A site that mixes oily side chains with charges of both signs poses a double problem: a binder must cover the nonpolar surface closely while finding partners for the polar groups it takes out of water. The target here, retinaldehyde-binding protein 1 from tephritid fruit flies, presented such a site to a 125-residue nanobody. Every structure and outcome described is a model prediction, and experiments might show different effects.

Target sequence: MVVKPELEELVNVLEKWLKTQPHLPQAIEKPVLVRFIYSMFGDVEAAQRLIELNYALRNKHPHIFLQRDPTDQESQQLLQVADLLPLPGLTPDKNKLLLYRLIDYEADKFNFTASIKVFFMMADLRFVIPDEAGMCDGEVPIFDMAGYSLRHVARTVFSSLRVYMKFVQEAHPVRLKAIHVLNCPSYLDKVLTVVKPFIKSEVFKLVSVHLS

Starting nanobody: EVQLVESGGGLVQPGGSLRLSCAASGFHIFFYDMAWFRQAPGKEREGVSGIDVYDEITYYADSVKGRFTISSDNAKNTVYLQMNSLRPEDTAVYYCARGEGRGPLTLPAETYVYWGKGTLVTVSS

Backbone model:
Amino acid sequence: MVVKPELEELVNVLEKWLKTQPHLPQAIEKPVLVRFIYSMFGDVEAAQRLIELNYALRNKHPHIFLQRDPTDQESQQLLQVADLLPLPGLTPDKNKLLLYRLIDYEADKFNFTASIKVFFMMADLRFVIPDEAGMCDGEVPIFDMAGYSLRHVARTVFSSLRVYMKFVQEAHPVRLKAIHVLNCPSYLDKVLTVVKPFIKSEVFKLVSVHLS
Amino acid sequence: EVQLVESGGGLVQPGGSLRLSCAASGFHIFFYDMAWFRQAPGKEREGVSGIDVYDEITYYADSVKGRFTISSDNAKNTVYLQMNSLRPEDTAVYYCARGEGRGPLTLPAETYVYWGKGTLVTVSS
Repeated sequence: MVVKPELEELVNVLEKWLKTQPHLPQAIEKPVLVRFIYSMFGDVEAAQRLIELNYALRNKHPHIFLQRDPTDQESQQLLQVADLLPLPGLTPDKNKLLLYRLIDYEADKFNFTASIKVFFMMADLRFVIPDEAGMCDGEVPIFDMAGYSLRHVARTVFSSLRVYMKFVQEAHPVRLKAIHVLNCPSYLDKVLTVVKPFIKSEVFKLVSVHLS
Repeated sequence: EVQLVESGGGLVQPGGSLRLSCAASGFHIFFYDMAWFRQAPGKEREGVSGIDVYDEITYYADSVKGRFTISSDNAKNTVYLQMNSLRPEDTAVYYCARGEGRGPLTLPAETYVYWGKGTLVTVSS
């Protein structure tokens, strides 16, 4: 991965700092450090605090972040049920579109905690795999609710939802630009009742709802 | 606190040159779209030039292409506008502006969030 000289200088500061922090992983890949610096607009101290929170949350929830094998049966079964797709290219605003949708609508096959685990495995891969479209400025998740029934909602694991919401809003080294919810069902208000208590007001302002 | 301080304006004869500077503080210009706008008396503010410092991509209004050059010095956190072959119609207050991040490098003023106080450029005999 080719790192811009300005970012490389800041990444070097982070690498030196990490050597003084034995409680943090000592083998964080350079592309990951770039995302921490970039998401914090080059503010090294903010990036350091974000790294601290990020890895503290990972260590607190090893069943989501540390005990992961993308080839295991749980992950492969989730990938038979849902797409987690980075769309090719960048928007004119230099943002990466990320499509999340069901491909098998059977709710009994939907493993909520596995969806969170796979979500973060895919997110971590995006940090280290170069995108031919270049460095994105931010991300725009698109949640396609087609096929997502009240039976799926009933399978929500609140402990995993809490971890997911805390991590993506507070610890994820990503600039979140907008959130699109497509094909919203008539029971959207019920879905929002479940998730809204975990959403910060400034993040909720980014949400656009599109009816089917 | 985000601040943008323009300098380098002044009186110059037609055909002359000026170099404007925009010293930025409170953020790193590398992570944002930066632009120059200008406003002549009685006219609407218009985009002059923009730069995506990260990708090193520049944009120029048709009226200034070939005469003006936008650049940056990331170590000094400063954006420049080199203005050559100046004309009386270039007379205006020139403003430096910063976007919310990186995006399409176009010049609608509403996409720019922070503005300097401006520096006056007068081109006259």

Numbering runs sequentially along each chain, without an antibody scheme. At the start, the nanobody's first binding loop, CDR1, lay against the target's Leu7, Tyr38, Phe41 and Gly42. CDR2 reached the target's Lys4, Tyr38 and Lys94, while CDR3 met loops bearing Pro92, Asp93, Met135 and Asp137. In each round, swaps were made in the best nanobody so far, called the reference, and judged against it.

## Round 1: Position 57

Ile57→Thr was a probable improvement in predicted binding to the target. The CDR2 isoleucine had only grazed the target's Lys94, and threonine made no lasting contact. A smaller, polar side chain may have suited this position near a charged group, but the contacts did not explain the gain. The variant became the reference.

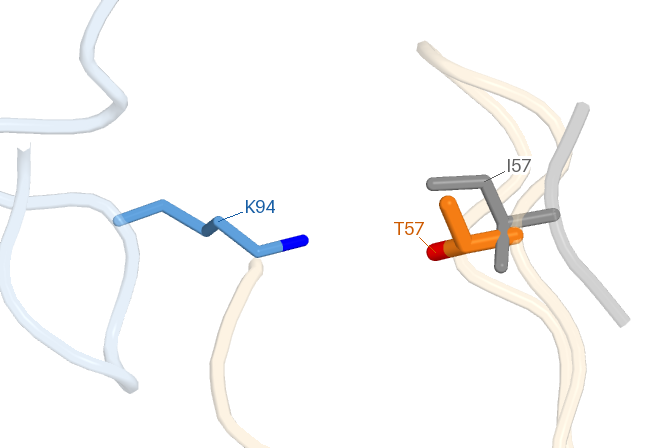
Ile57→Thr near the target's Lys94, with the old side chain in gray, the new one in orange and the target in blue. Only one of the repeated predictions is pictured each time, with dashes for its possible hydrogen bonds; a bond that most other predictions lack is treated as absent in the text.

## Round 2: Position 31

The predicted interaction between the target and the Phe31→Ile variant suffered greatly. In CDR1, the phenylalanine ring had nestled against the target's Leu7, Tyr38, Phe41 and Gly42; with isoleucine, no reliable binding arrangement emerged. Both side chains are hydrophobic, so the result suggested that this patch needed the breadth and flatness of a ring. The swap was dropped.

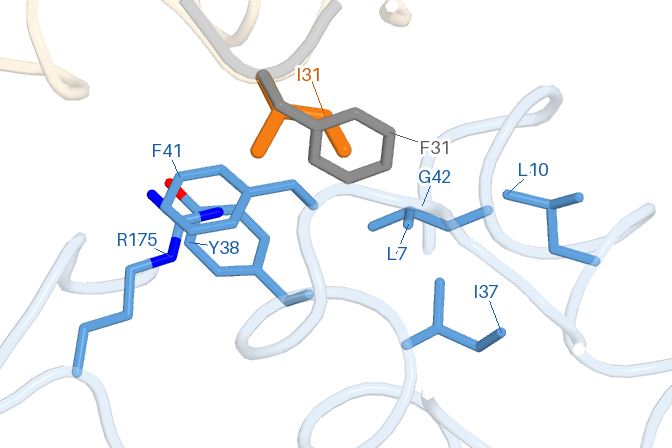
Phe31→Ile among target residues including Leu7, Tyr38, Phe41 and Gly42.

## Round 3: Positions 30 and 31

Given Phe30→Tyr and Phe31→Ile, the model expected binding to be greatly diminished. The nanobody's Phe30 had rested on the target's Lys4, Glu6 and Leu7, next to the patch covered by Phe31, but the variant could not be placed with confidence. Isoleucine alone had already had that effect, so little could be learned about the tyrosine. Neither swap was kept.

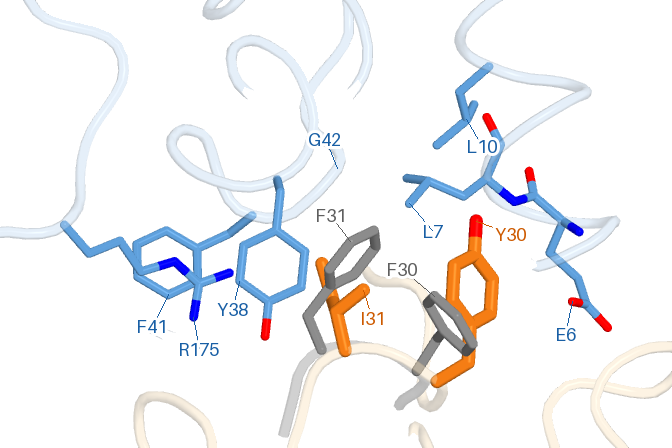
Phe30→Tyr and Phe31→Ile with the target's Glu6, Leu7, Tyr38 and Phe41.

## Round 4: Position 28

For His28→Arg, the prediction was a probable improvement. The CDR1 histidine had leaned on the target's Gly42. Arginine preserved that contact, reached the target's Leu10 and hydrogen-bonded to the Gly42 backbone. Its long aliphatic stem and hydrogen-donating tip plausibly suited a spot where a nonpolar side chain lay near accessible backbone. Arg28 joined Thr57 in the reference.

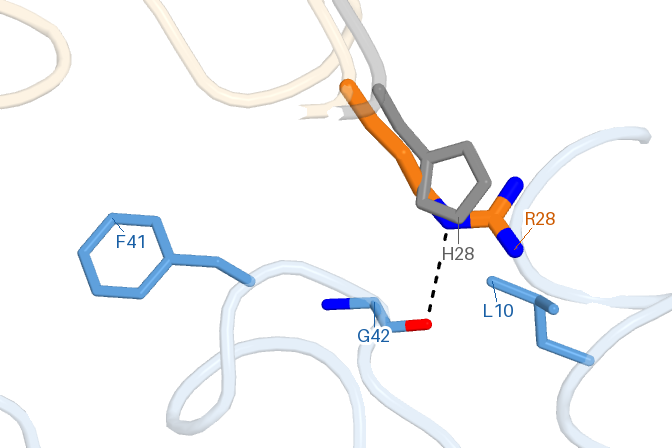
His28→Arg beside the target's Leu10, Phe41 and Gly42.

## Round 5: Positions 54 and 103

With Tyr54→Arg and Gly103→Arg, the modelled interaction suffered severely. In CDR2, Tyr54 had lain against the target's Lys4, Leu7, Tyr38 and Met135. Arginine kept the backbone hydrogen bond to Lys4, hydrogen-bonded to Tyr38 and formed a salt bridge with the target's Asp137, but gave up Leu7 and Met135. In CDR3, Arg103 met the target's Pro92 and paired with Asp93, both of which glycine had merely brushed.

Elsewhere, the nanobody's Arg28 let go of Gly42, and its Asp52 lost a salt bridge to the target's Lys94. The new charge pairs apparently could not make up for the disturbed fit, although the cost could not be divided between the swaps. Both were discarded.

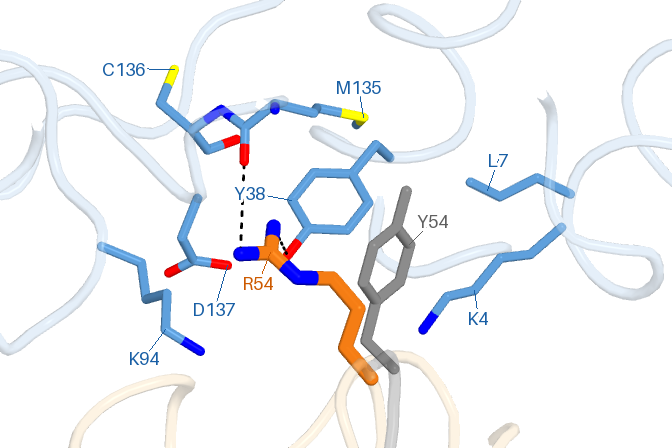
Tyr54→Arg with the target's Lys4, Leu7, Tyr38, Met135 and Asp137.

## Round 6: Positions 30 and 102

Given Phe30→Tyr and Arg102→Asn, the model expected much weaker binding. Arg102 in CDR3 had hydrogen-bonded to the target's Tyr38 and the Met135 backbone, while its own backbone bonded to the target's Asp137. The variant had no dependable binding geometry. Asparagine's shorter reach might have been responsible, as might the hydroxyl added at position 30 near the target's Leu7. The reference stood.

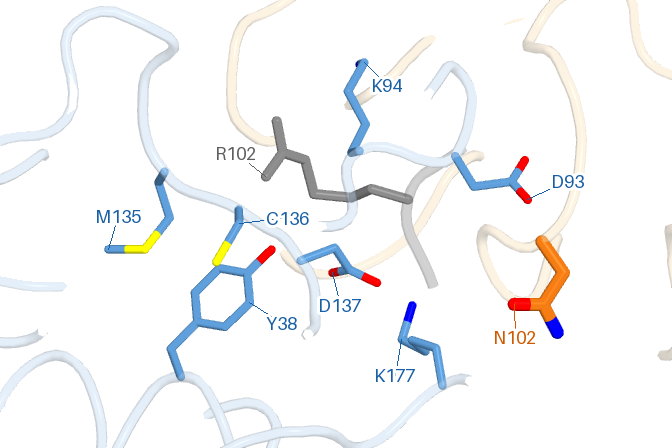
Arg102→Asn, with the variant laid onto the earlier design's pose, near the target's Tyr38, Lys94, Met135 and Asp137.

## Round 7: Position 33

Asp33→Asn was a probable wash for predicted binding. Neither side chain at this CDR1 position held a steady contact with the target. The salt bridge from the nanobody's Asp52 to the target's Lys94 disappeared with no evident penalty, suggesting that it was not essential by itself. The reference kept Asp33.

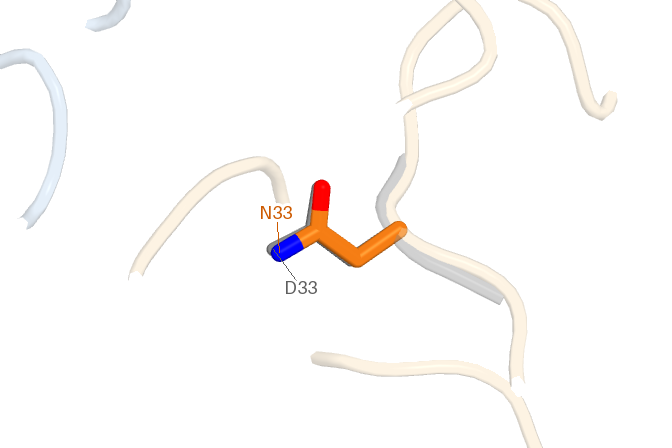
Asp33→Asn, with no target residue close enough to be drawn.

## Round 8: Positions 104 and 111

The predicted interaction benefited from Pro104→Arg and Thr111→Asp, both in CDR3. Proline had touched the target's Asp93 without offering it a charged partner. Arginine formed a salt bridge with that carboxylate and rested against the target's Pro92, while the nanobody's Arg102 gained contact with the target's Lys94. Position 111 stayed clear of the target before and after. The salt bridge was the likelier source of the gain, but this round could not separate the swaps. Both entered the reference.

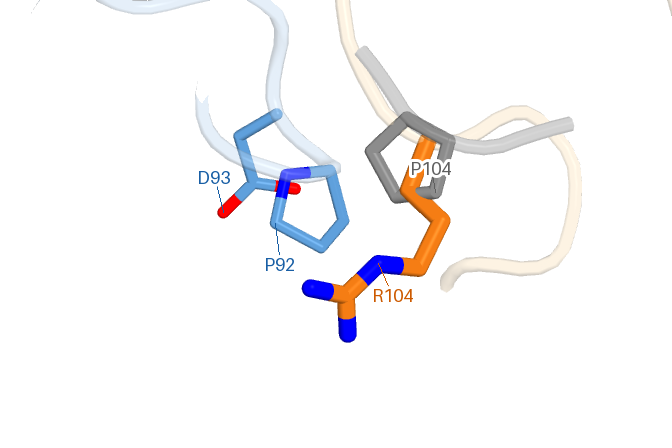
Pro104→Arg beside the target's Pro92 and Asp93.

## Round 9: Position 103

Given Gly103→Phe, the model expected sharply diminished binding. Despite its bulk, the ring only skimmed the target's Pro92, Asp93 and Lys94, as glycine had. The nanobody's Leu105 came against Pro92, and Arg104 lost that contact. Glycine permits backbone angles that other residues resist, and the loop may have depended on this freedom, an inference also consistent with the earlier Arg103 variant. Glycine stayed.

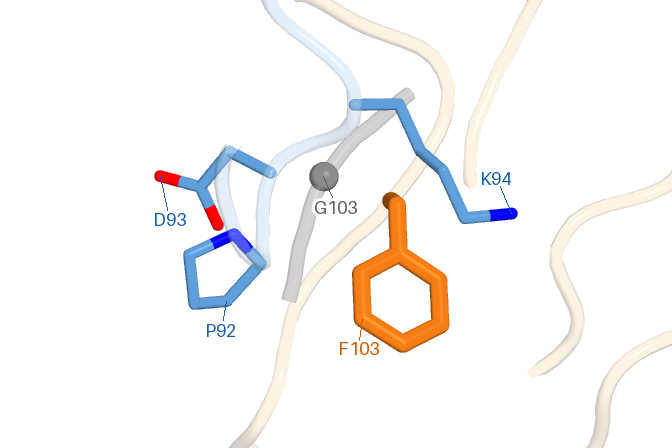
Gly103→Phe near the target's Pro92, Asp93 and Lys94.

## Round 10: Position 101

Gly101→Lys was a probable impairment, according to the model. This CDR3 glycine had sat at the fringe of the target's Phe41, Asp137 and Arg175. Lysine made only a glancing contact with the target's Asp93. The neighboring Arg102 lost its hydrogen bond to the target's Met135 backbone and moved away from Lys94's like charge, while the nanobody's Asp52 parted from Lys94. The added side chain seemed to shift the loop without gaining a firm partner, and it was not retained.

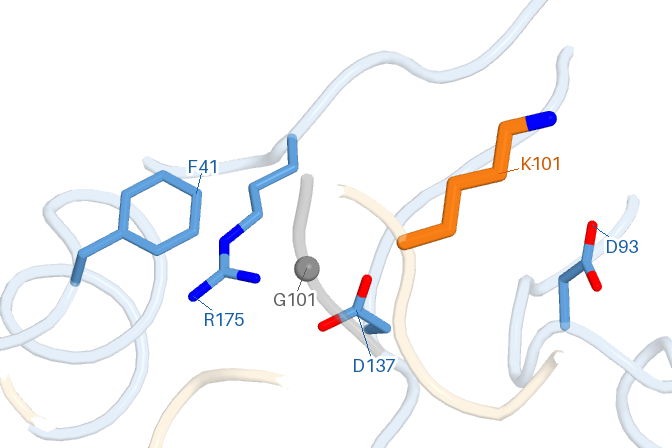
Gly101→Lys with the target's Phe41, Asp93, Asp137 and Arg175.

## Round 11: Position 101

The computed interaction between the target and the Gly101→Pro variant suffered heavily. Proline made fuller contact with the target's Phe41 than glycine had, but CDR2 loosened: Asp52 and Asp55 lost their salt bridges to the target's Lys94, and Tyr54 left the target's Met135. Together with the lysine result, this suggested that position 101 needed glycine's small size or flexibility. The reference was unchanged.

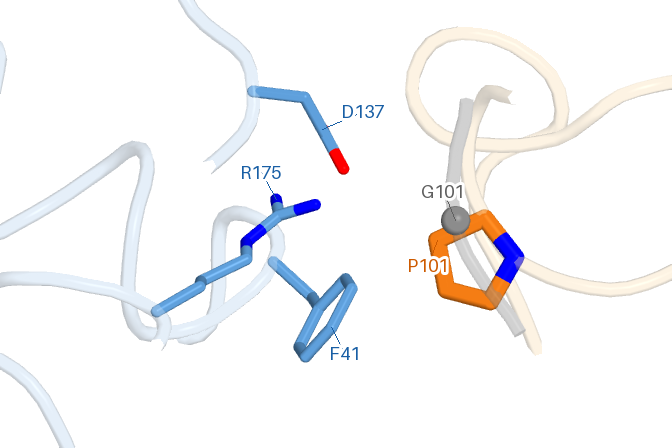
Gly101→Pro near the target's Phe41, Asp137 and Arg175.

## Round 12: Positions 32 and 54

Given Tyr32→Arg and Tyr54→Leu, the model expected greatly diminished binding. In CDR1, arginine touched the target's Phe41 as tyrosine had. Leu54 retained only the target's Tyr38, giving up Leu7, Met135 and Lys4, including the backbone hydrogen bond. The nanobody's Phe31 and Arg102 gained packing against the target's Ile37 and Tyr38, respectively, while CDR3 lost packing at Lys94 and Pro92. Leucine's poorer coverage was a plausible cause, though the missing ring at position 32 could also have mattered. Neither swap was carried forward.

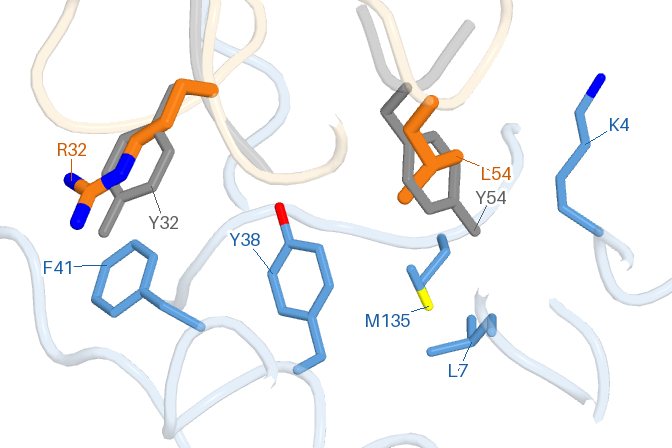
Tyr32→Arg and Tyr54→Leu with the target's Lys4, Leu7, Tyr38, Phe41 and Met135.

## Round 13: Positions 102 and 104

For Arg102→Asn with Arg104→His, the prediction was a probable impairment, and a large one. Asn102 kept hydrogen bonds to the target's Tyr38 and Asp137 and added one to Arg175, but no longer reached Lys94 or the Met135 backbone. His104 exchanged the salt bridge with the target's Asp93 for a hydrogen bond and left Pro92. The nanobody's Thr57 bonded to Lys94, and Phe31 touched the target's Ile37. Hydrogen bonding alone seemed a poor substitute for the length and charge of the arginines, whose separate contributions were unresolved. Both arginines stayed.

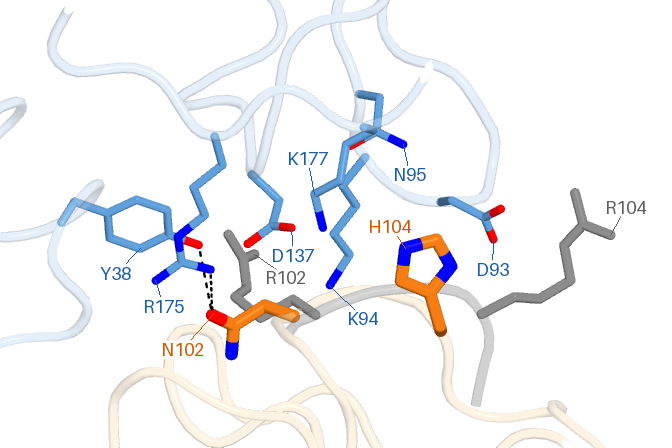
Arg102→Asn and Arg104→His with the target's Tyr38, Asp93, Asp137 and Arg175.

## Round 14: Positions 54 and 107

The predicted interaction suffered with Tyr54→Thr and Leu107→Tyr. Threonine preserved the backbone hydrogen bond to the target's Lys4 but none of the ring's packing. In CDR3, Tyr107 scarcely reached the target's Asp93, much like leucine. The nanobody's Arg28 also released the target's Gly42, and Arg102 lost its backbone bond to Asp137. Like the other variants at position 54, this one pointed to the value of the ring's coverage without isolating it. Both swaps were set aside.

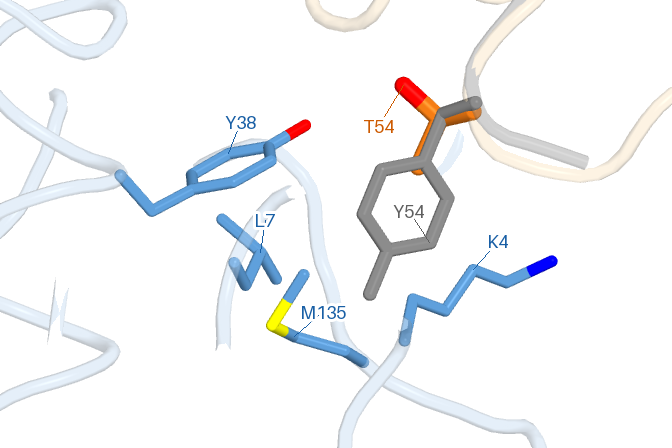
Tyr54→Thr with the target's Lys4, Leu7, Tyr38 and Met135.

## Round 15: Position 104

Given Arg104→Pro, the model expected diminished binding. The restored proline touched the target's Pro92 and Asp93, but the salt bridge vanished, along with the packing of the nanobody's Arg102 against the target's Lys94. Because Asp111 remained in place, this reversal isolated a contribution from Arg104, most plausibly its charge pairing. Arginine was retained.

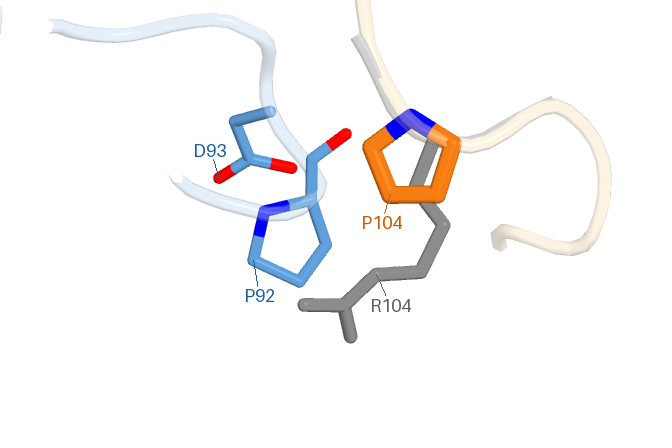
Arg104→Pro beside the target's Pro92 and Asp93.

## Round 16: Position 31

Phe31→Tyr was, in the model, a probable and severe impairment. Tyrosine still lay against the target's Leu7, Tyr38, Phe41 and Gly42, but lost Leu10, which phenylalanine also touched in this reference. The nanobody's Arg28 lost both Leu10 and Gly42, hydrogen bond included. The extra hydroxyl may have been hard to accommodate in this nonpolar patch. Taken with isoleucine, it implied a need for both ring shape and an unadorned hydrophobic edge. Phe31 stayed.

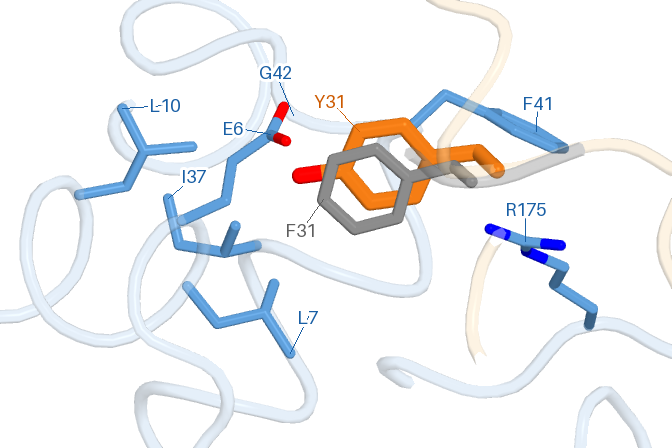
Phe31→Tyr among the target's Leu7, Leu10, Ile37, Phe41 and Gly42.

## Round 17: Position 102

The modelled interaction between the target and the Arg102→Tyr variant suffered greatly. Arginine had linked the target's Tyr38, Met135 and Asp137 while lying against Lys94, despite their like charges. With tyrosine, the model found no convincing placement for the nanobody. A stiff ring, like the short asparagine tried earlier, presumably could not reproduce the reach of a flexible chain ending in a hydrogen-donating guanidinium group. The swap was not kept.

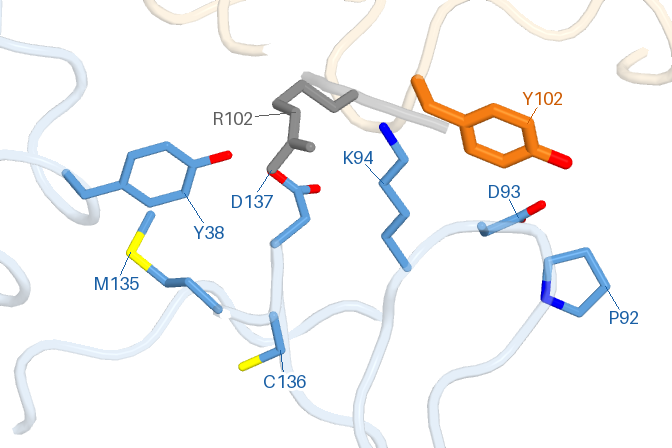
Arg102→Tyr with the target's Tyr38, Lys94, Met135 and Asp137.

## What the site favored

The best design was the reference from round 8, carrying His28→Arg, Ile57→Thr, Pro104→Arg and Thr111→Asp. Its predicted binding was far better than that of the starting nanobody, and its interface was modelled with confidence.

Final nanobody: EVQLVESGGGLVQPGGSLRLSCAASGFRIFFYDMAWFRQAPGKEREGVSGIDVYDETTYYADSVKGRFTISSDNAKNTVYLQMNSLRPEDTAVYYCARGEGRGRLTLPAEDYVYWGKGTLVTVSS

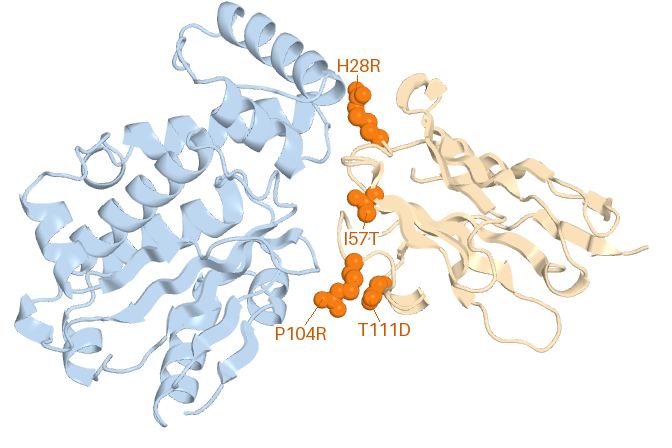
The whole final complex, with the target in pale blue, the nanobody in pale orange and side chains that differ from the start as orange spheres.

The predictions favored aromatic coverage of the target's nonpolar patch. The clearest case was the nanobody's Phe31, against Leu7, Leu10, Tyr38, Phe41 and Gly42, where neither isoleucine nor tyrosine served. The nanobody's Phe30, Tyr32 and Tyr54 extended this coverage, although they were changed only in combination with other swaps.

Around that patch, the predictions favored nanobody arginines with well-placed partners: Arg28 for the target's Leu10 and Gly42 backbone, Arg102 for Tyr38 and the Met135 backbone, and Arg104 for Asp93. The nanobody's Asp52 and Asp55 complemented the target's Lys94, and its framework Asn74 bonded to the target's Glu6, though none was swapped directly. Threonine was preferred to isoleucine at position 57 for reasons the contacts left unclear, and Asp111 had no demonstrated role.

The changes to avoid, by these predictions, were altering the ring at position 31, replacing the glycines at 101 and 103, shortening or stiffening the arginines at 102 and 104, and adding charge pairs at the expense of the existing fit.